Nanobody design against limonene-1,2-epoxide hydrolase

The target was limonene-1,2-epoxide hydrolase from Actinomycetota: MSSAPSPAATVDAFIAAICADDLERALTMVSDDVVYDNVPVGAVEGPDGIRQVLGGFLAPATGIDWVVHRQVAEGGTVMNERTDRFEMGGTWHELPVMGVFEVADGRITLWRDYFDMAPLQALLGGG

The starting nanobody, numbered sequentially along its chain, was: EVQLVESGGGLVQAGGSLRLSCVASGIILNEYVIAWYRQPPGNERDWVATIWGDVTMYADSVKGRFTVSRDNAKNTLYLQMNSLEPEDTATYYCWDAGNDIWGQGTLVTVSS

Structure prediction before any mutation:
Amino acid sequence: MSSAPSPAATVDAFIAAICADDLERALTMVSDDVVYDNVPVGAVEGPDGIRQVLGGFLAPATGIDWVVHRQVAEGGTVMNERTDRFEMGGTWHELPVMGVFEVADGRITLWRDYFDMAPLQALLGGG
Amino acid sequence: EVQLVESGGGLVQAGGSLRLSCVASGIILNEYVIAWYRQPPGNERDWVATIWGDVTMYADSVKGRFTVSRDNAKNTLYLQMNSLEPEDTATYYCWDAGNDIWGQGTLVTVSS
């Protein structure tokens, strides 16, 4: 058995940890120099960057249910289509996302999410 | 060392307005996800609003009444609270998610 899971398995475990509201476990699966890129907003680096952005965003959530509809992997690259569902204030919100991951040695080195900002603003913002 | 200091709380009648400030040191607010939370007397802290870059998010209970903004030159986050209701009575805190740092809070009391 390899000491490193496949890139697809790494991404599966990463998403599972986030859905379990266990960000610290998820962060064990990223590299120290990981790039977390929310394309409409901008990129941050490192596990602390992910904690700041994702942890800050999901902190008020009382439920996290990211549903992967399709996933493909080739070499160290994993791509998935998912709906990121999260419950805030008693209401479930949904954000369609396309994600790209690079994985090396069982650790995510790039996590790039493409999504439309306008639905996110309408769902969560004051508008 | 990261510090967040809230101010602007006070006593206000229902229907009134207040603007809270959160002054940060040790971080540059524009680069961080920062949130406002509130703790009503005898209750748990409740999420109020978050700012992440240009994205603002609000709890359903405050949407349309509260607005978050940021002044990068002063490294200060604001919470404009309009149409205040007695249930808005709470101690309000700002929170830096990345460092898990809270301010000491500022008390808002809304009288009926």
């Amino acid at each position: 058995m390899s000491s490193a899971p496949s890139p697809a398995a790494t991404v599966d475990a990463f998403i599972a940890a986030i859905c379990a509201d266990d960000l610290e476990r998820a962060l064990t699966m990223v590299s120290d120099d990981v790039v977390y890129d929310n394309v409409p907003v901008g990129a941050v680096e490192g596990p602390d960057g992910i904690r700041q952005v994702l942890g800050g965003f999901l902190a008020p959530a009382t439920g996290i249910d990211w549903v992967v509809h399709r996933q493909v992997a080739e070499g160290g690259t994993v791509m998935n289509e998912r709906t990121d569902r999260f419950e805030m204030g008693g209401t479930w919100h949904e954000l369609p996302v396309m994600g790209v991951f690079e994985v090396a040695d069982g650790r995510i080195t790039l996590w790039r999410d493409y999504f439309d900002m306008a639905p996110l603003q309408a769902l969560l913002g004051g508008g | 060392e990261v510090q967040l200091v809230e101010s602007g709380g006070g006593l206000v009648q229902a229907g009134g307005s207040l603007r809270l400030s959160c002054v940060a040191s040790g971080i540059i607010l524009n680069e961080y996800v920062i949130a406002w939370y509130r703790q009503p007397p005898g209750n748990e802290r409740d999420w109020v609003a978050t700012i992440w870059g240009d994205v603002t998010m609000y709890a359903d209970s405050v949407k349309g009444r509260f607005t978050v903004s940021r002044d990068n030159a002063k490294n200060t986050l604001y919470l404009q609270m309009n149409s205040l209701e007695p249930e808005d009575t709470a101690t309000y805190y700002c929170w830096d998610a990345g460092n898990d740092i809270w301010g000491q809070g500022t008390l808002v009391t809304v009288s009926s």

All structures and outcomes here were predicted by computation, and none was tested experimentally.

The first variant carried I28K in CDR1. The predicted binding call was no change. Neither the isoleucine nor the lysine made lasting contact with the target, which probably explains why exchanging a hydrophobic side chain for a charged one mattered so little. The starting design remained the incumbent.

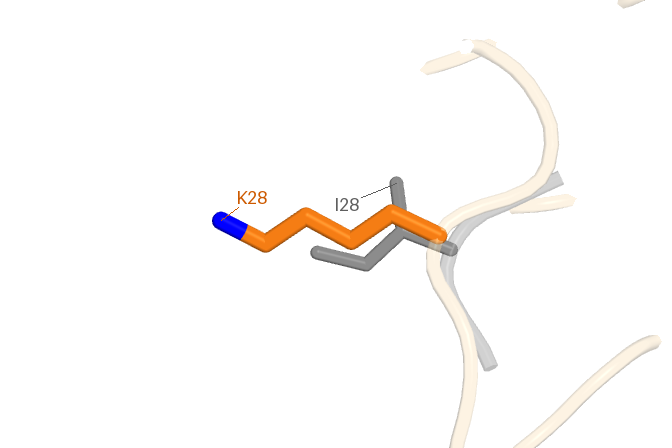
Binder replacement I28K, with no target residue near enough to draw; close-ups show the old side chain in gray, the new one in orange and target residues in blue. Each close-up shows one of several predicted models, with close polar atoms joined by dashes; some don't hold up in repeat predictions, and the text doesn't count them.

The next variant combined I28K with M57I in CDR2. The pair was flagged as probably neutral for affinity. K28 again stayed clear of the target, while I57 lay against target F57 and L124 just as the methionine had. Binder D54 gained a backbone hydrogen bond to target Q121, but without evident benefit, and the pair was set aside.

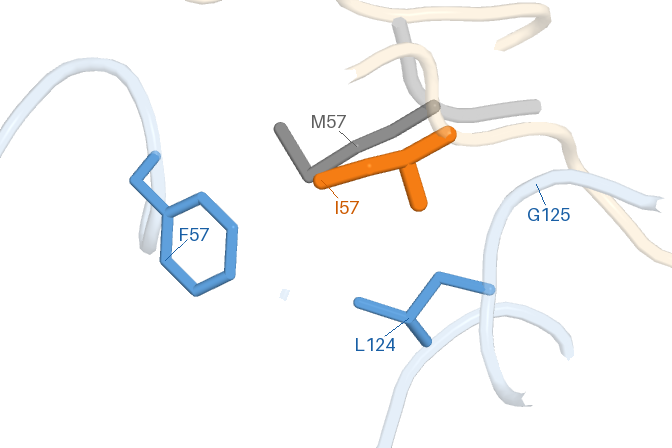
Binder replacement M57I beside target F57, L124 and G125.

W52F in CDR2 was paired with W95K in CDR3. The predicted outcome for engagement of the target was a loss. Binder W52 had rested on target N38, V41 and V53, and W95 on target A59; with both replaced, the nanobody could not be placed reliably. Shrinking one aromatic ring system and trading the other for a charge may have removed too much nonpolar surface, but the two effects could not be separated.

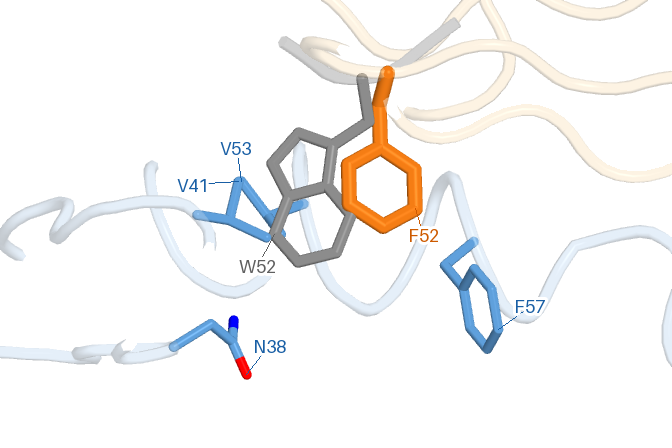
Binder replacement W52F among target N38, V41, V53 and F57.

D54Y in CDR2 together with G98D in CDR3 was predicted to be strongly detrimental to binding. In the incumbent, D54 only grazed target Q121, and G98 only grazed target R51 and Q52. The variant had no dependable bound arrangement. Both replacements added bulk at the margins of the contact, and either could have been responsible.

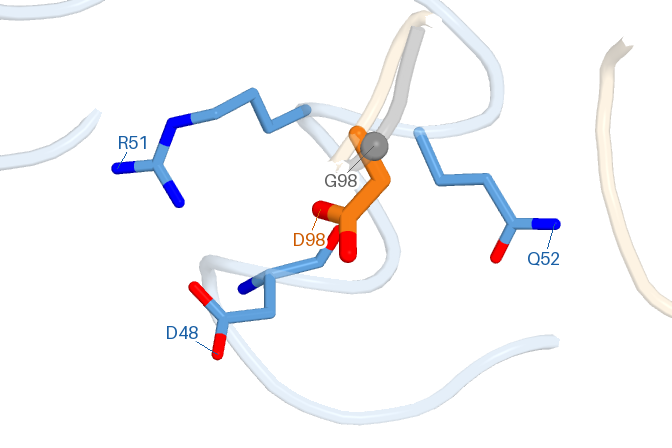
Binder replacement G98D near target D48, R51 and Q52, with the variant overlaid on the incumbent's pose.

For M57L in CDR2, the computed binding call was no change. Leucine kept the methionine's contacts with target F57 and L124 and also reached target M88. This hydrophobic patch seemed to accept either side chain, and the added contact did not earn leucine a place.

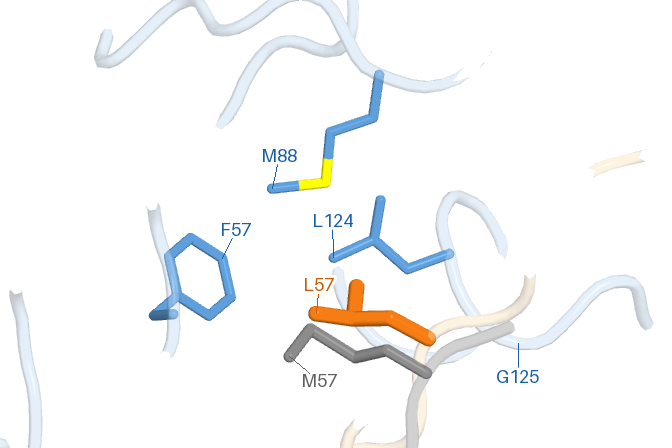
Binder replacement M57L beside target F57, M88, L124 and G125.

G98D was then tried alone and was flagged for a large predicted loss of affinity. Where glycine had brushed target R51 and Q52, aspartate left the complex without a credible pose. This replacement was thus sufficient to cause a loss like that of the earlier pair. The site may lack room for a side chain, or the loop may need a backbone shape that glycine adopts most easily.

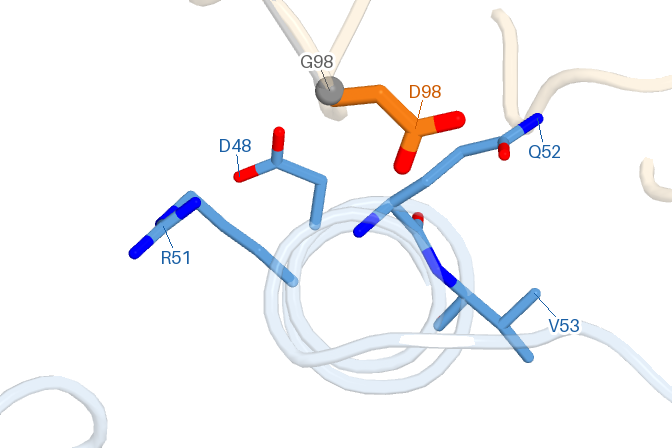
Binder replacement G98D, overlaid on the incumbent's pose, near target D48, R51, Q52 and V53.

Y32V in CDR1 left modelled engagement of the target about the same. Valine sat against target Q52 as tyrosine had, so the aromatic ring and its hydroxyl appeared dispensable. The starting design was still the incumbent.

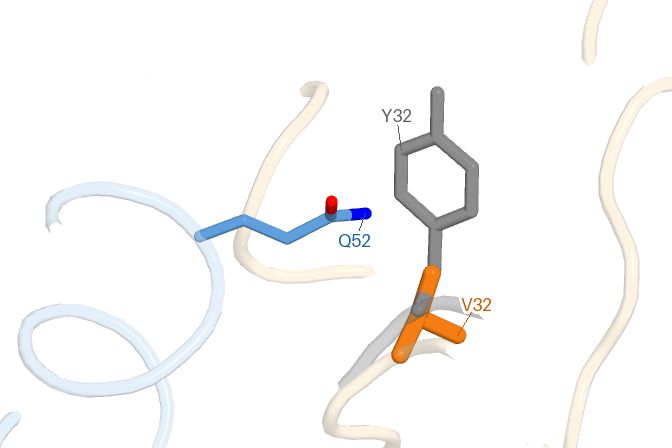
Binder replacement Y32V next to target Q52.

Y32R, at the same position, was predicted to be beneficial for binding. Arginine also lay against target Q52, so the contacts alone did not explain the gain. Its long, flexible chain and polar tip plausibly suited a glutamine neighbor better than tyrosine or valine did. This variant became the incumbent.

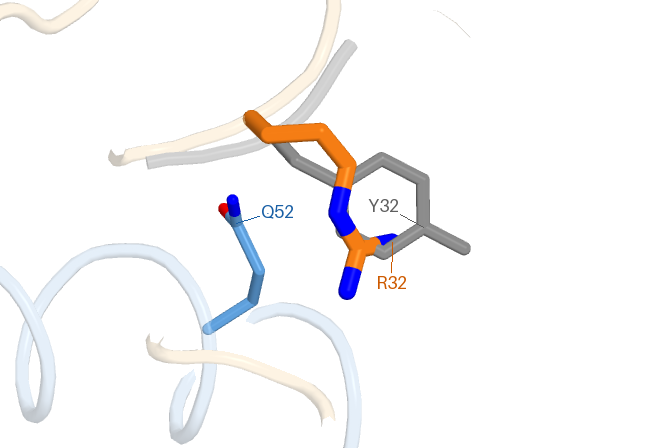
Binder replacement Y32R next to target Q52.

I28K and M57I were tried together again, now alongside R32. The predicted binding call was a gain. K28 still had no stable partner. Binder M57 had touched target F57 and M88 in this incumbent, whereas I57 touched F57 and L124. Elsewhere, binder R32 formed a hydrogen bond to target Q52, V33 made a backbone hydrogen bond to the same glutamine, and V55 came against target F57.

Since the pair had been neutral with Y32, its benefit apparently depended on the arginine. Position 57 was the one at the interface, but neither replacement was isolated, and both were carried forward.

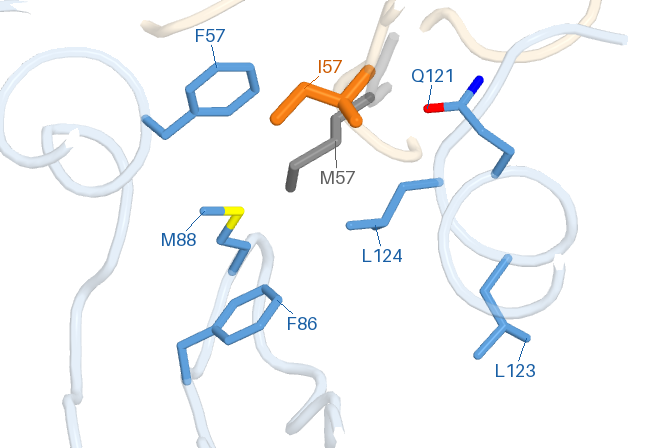
Binder replacement M57I among target F57, F86, M88, Q121, L123 and L124.

I57V was flagged for a predicted loss of affinity. Valine still reached target F57 and L124, but the hydrogen bond from binder R32 to target Q52 disappeared, as did the contact of binder V55 with target F57. Removing a single carbon may have let the nanobody settle differently, with effects reaching into CDR1. Isoleucine was kept.

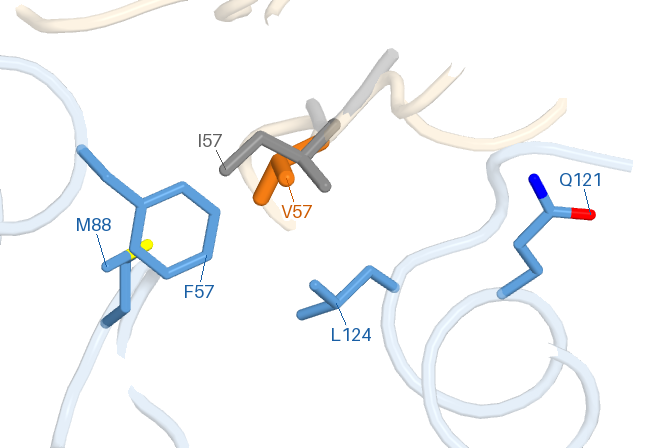
Binder replacement I57V beside target F57, M88, Q121 and L124.

The computed outcome of R32A for engagement of the target was a large loss. Arginine had both leaned on target Q52 and hydrogen-bonded to it, while alanine made no lasting contact. Binder V33 also lost its hold on Q52, and V55 left target F57. New contacts from binder W47 to target G89 and from binder A97 to target G56 did not compensate. Position 32 appeared to need enough length to reach Q52, which even valine had managed in the starting design.

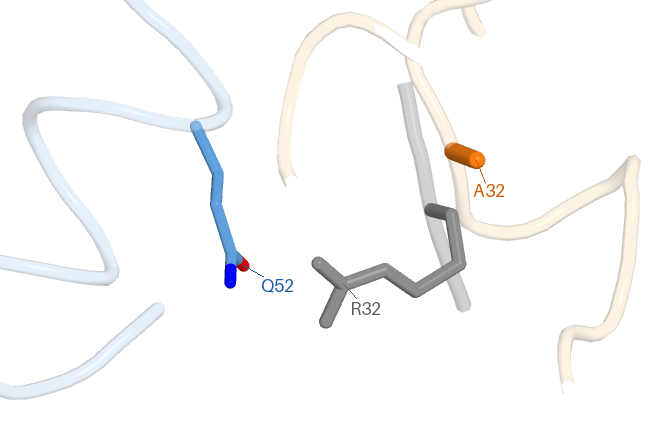
Binder replacement R32A near target Q52.

G98N was predicted to be strongly detrimental relative to the incumbent. The glycine's glancing contact with target Q52 gave way to a complex with no trustworthy pose. Asparagine resembles aspartate but is uncharged, so negative charge alone could not account for the trouble at this position.

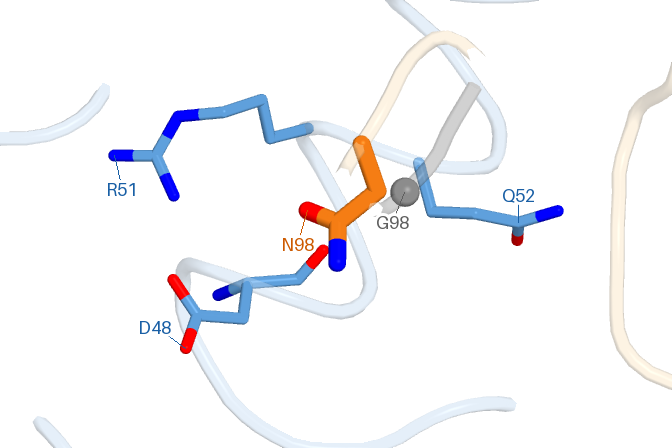
Binder replacement G98N near target D48, R51 and Q52.

For G53K in CDR2, the predicted binding call was a large gain. The glycine had made no sustained contact, whereas lysine lay across target V41 and G42, and neighboring binder W52 now reached G42 as well. No salt bridge appeared, so the benefit probably came from the hydrocarbon part of the lysine covering more of this strand region. The variant became the incumbent.

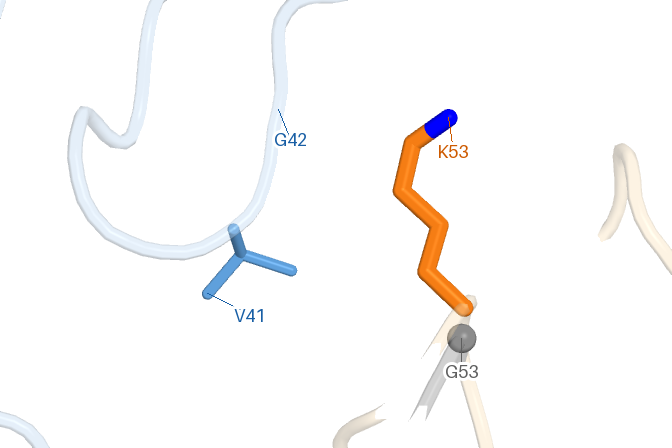
Binder replacement G53K beside target V41 and G42.

T50R in CDR2 was flagged for a large predicted loss of affinity. Threonine had sat against target F57, and with arginine no convincing bound pose was found. A long, charged side chain was probably hard to accommodate against this aromatic ring, among the binder's other close contacts. T50 was retained.

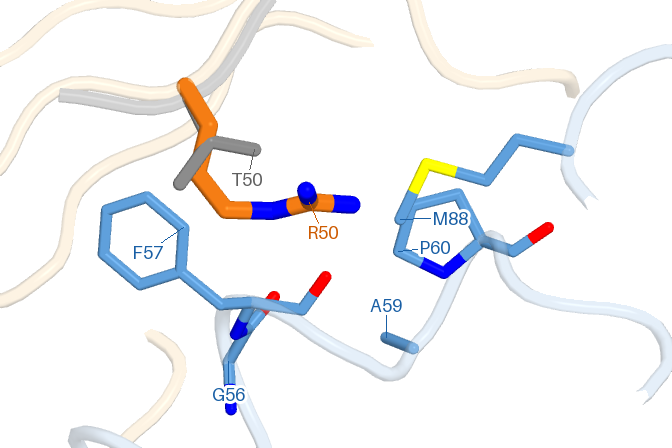
Binder replacement T50R, overlaid on the incumbent's pose, near target G56, F57, A59, P60 and M88.

G98N was revisited with K53 in place. The modelled outcome for engagement was a large loss. This time the nanobody held a pose, and asparagine pressed against target Q52, which glycine had only skimmed. However, binder R32 lost its hydrogen bond to Q52, and binder W52 lost contact with target V44. The added side chain seemed to disturb a more valuable interaction.

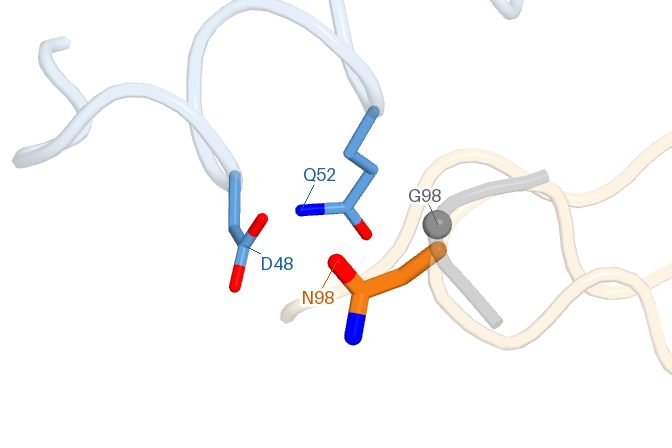
Binder replacement G98N near target D48 and Q52.

A97N in CDR3 was predicted to be detrimental to binding. Alanine had lightly touched target Q52 and G56. Asparagine hydrogen-bonded to the backbone of target R51 and Q52 and lay against G56, but binder W95 lost its own contact with G56. The new bonding may not have repaid the cost of burying an amide and shifting the tryptophan, and alanine stayed.

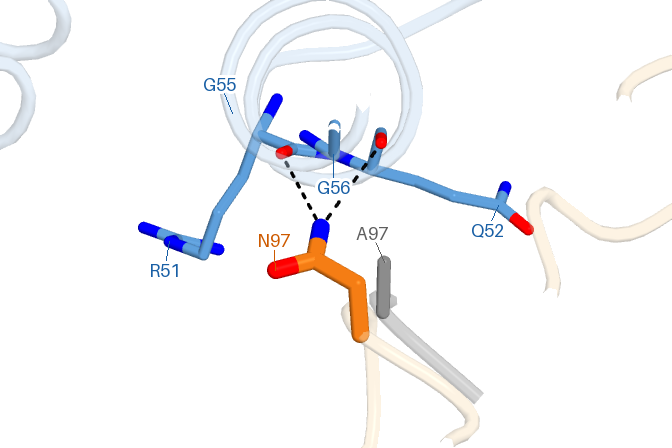
Binder replacement A97N beside target R51, Q52, G55 and G56.

For W52F alone, the computed binding call was no change. Phenylalanine kept the contacts with target V41, V53 and F57 but gave up those with G42 and V44, and binder K53 also slipped off G42. The smaller ring apparently covered the essential part of the patch. This cast suspicion on W95K in the earlier pair, although the background had since changed. The incumbent kept its tryptophan.

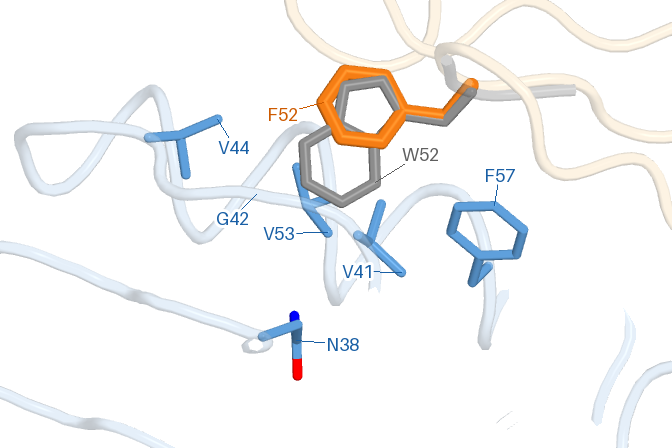
Binder replacement W52F among target N38, V41, G42, V44, V53 and F57.

G98T was flagged for a large predicted loss of affinity. Unlike glycine, threonine sat firmly against target Q52 and hydrogen-bonded to it, and binder K63 gained a contact with target L124. Yet binder R32 again lost its hydrogen bond to Q52. As with asparagine, a side chain here appeared to interfere with the arginine, even when it made a bond of its own.

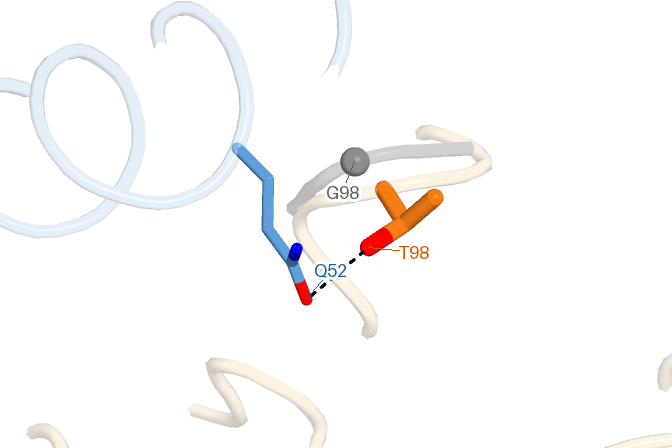
Binder replacement G98T next to target Q52.

T50V in CDR2 was combined with D96S in CDR3. The predicted outcome for engagement of the target was a large loss. T50 had contacted target F57, and D96 had been at the fringe of target Q52; the variant could not be positioned with confidence. Valine is close to threonine in size, so a lost hydroxyl or lost support from the aspartate for CDR3 could have mattered, but neither replacement was tested alone.

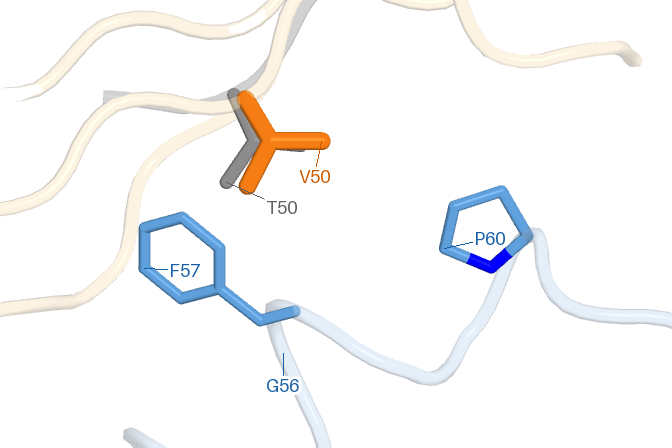
Binder replacement T50V, overlaid on the incumbent's pose, near target G56, F57 and P60.

The best design overall carried I28K, Y32R, G53K and M57I. It was predicted to bind far better than the starting nanobody, with a confidently modelled interface.

Its sequence was: EVQLVESGGGLVQAGGSLRLSCVASGIKLNERVIAWYRQPPGNERDWVATIWKDVTIYADSVKGRFTVSRDNAKNTLYLQMNSLEPEDTATYYCWDAGNDIWGQGTLVTVSS

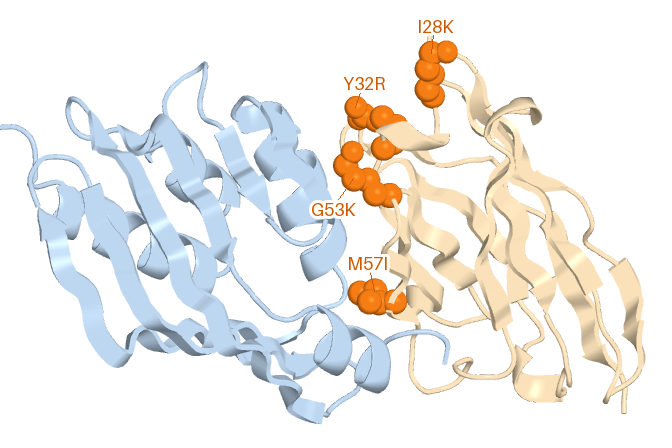
The final complex, with the target in pale blue, the binder in pale orange and the side chains that differ from the start as orange spheres.

The predictions favored a binder that combined a polar hold on target Q52 with broad nonpolar contact around target F57. At Q52, they favored arginine at binder position 32, supported by the backbone hydrogen bond from V33. Around F57, they favored isoleucine over valine at binder position 57, with V33, T50 and V55 also meeting the ring. An aromatic side chain at binder position 52, either tryptophan or phenylalanine, covered target V41, V53 and F57, and lysine at position 53 extended the interface over target V41 and G42.

The rest of the modelled interface came from binder W47 on target P60 and M88, W95 on target G56 and A59, and Y58 and K63 along target L123 to G126. None of these was replaced alone, so their individual importance remained uncertain. Binder position 28 made no steady contact.

The predictions argued against shortening binder position 32 to alanine, putting arginine at position 50, or enlarging A97 to asparagine. Most consistently, they favored glycine at binder position 98, where aspartate, asparagine and threonine each brought a large loss. New CDR3 hydrogen bonds near target Q52 did not pay off when existing contacts were lost with them.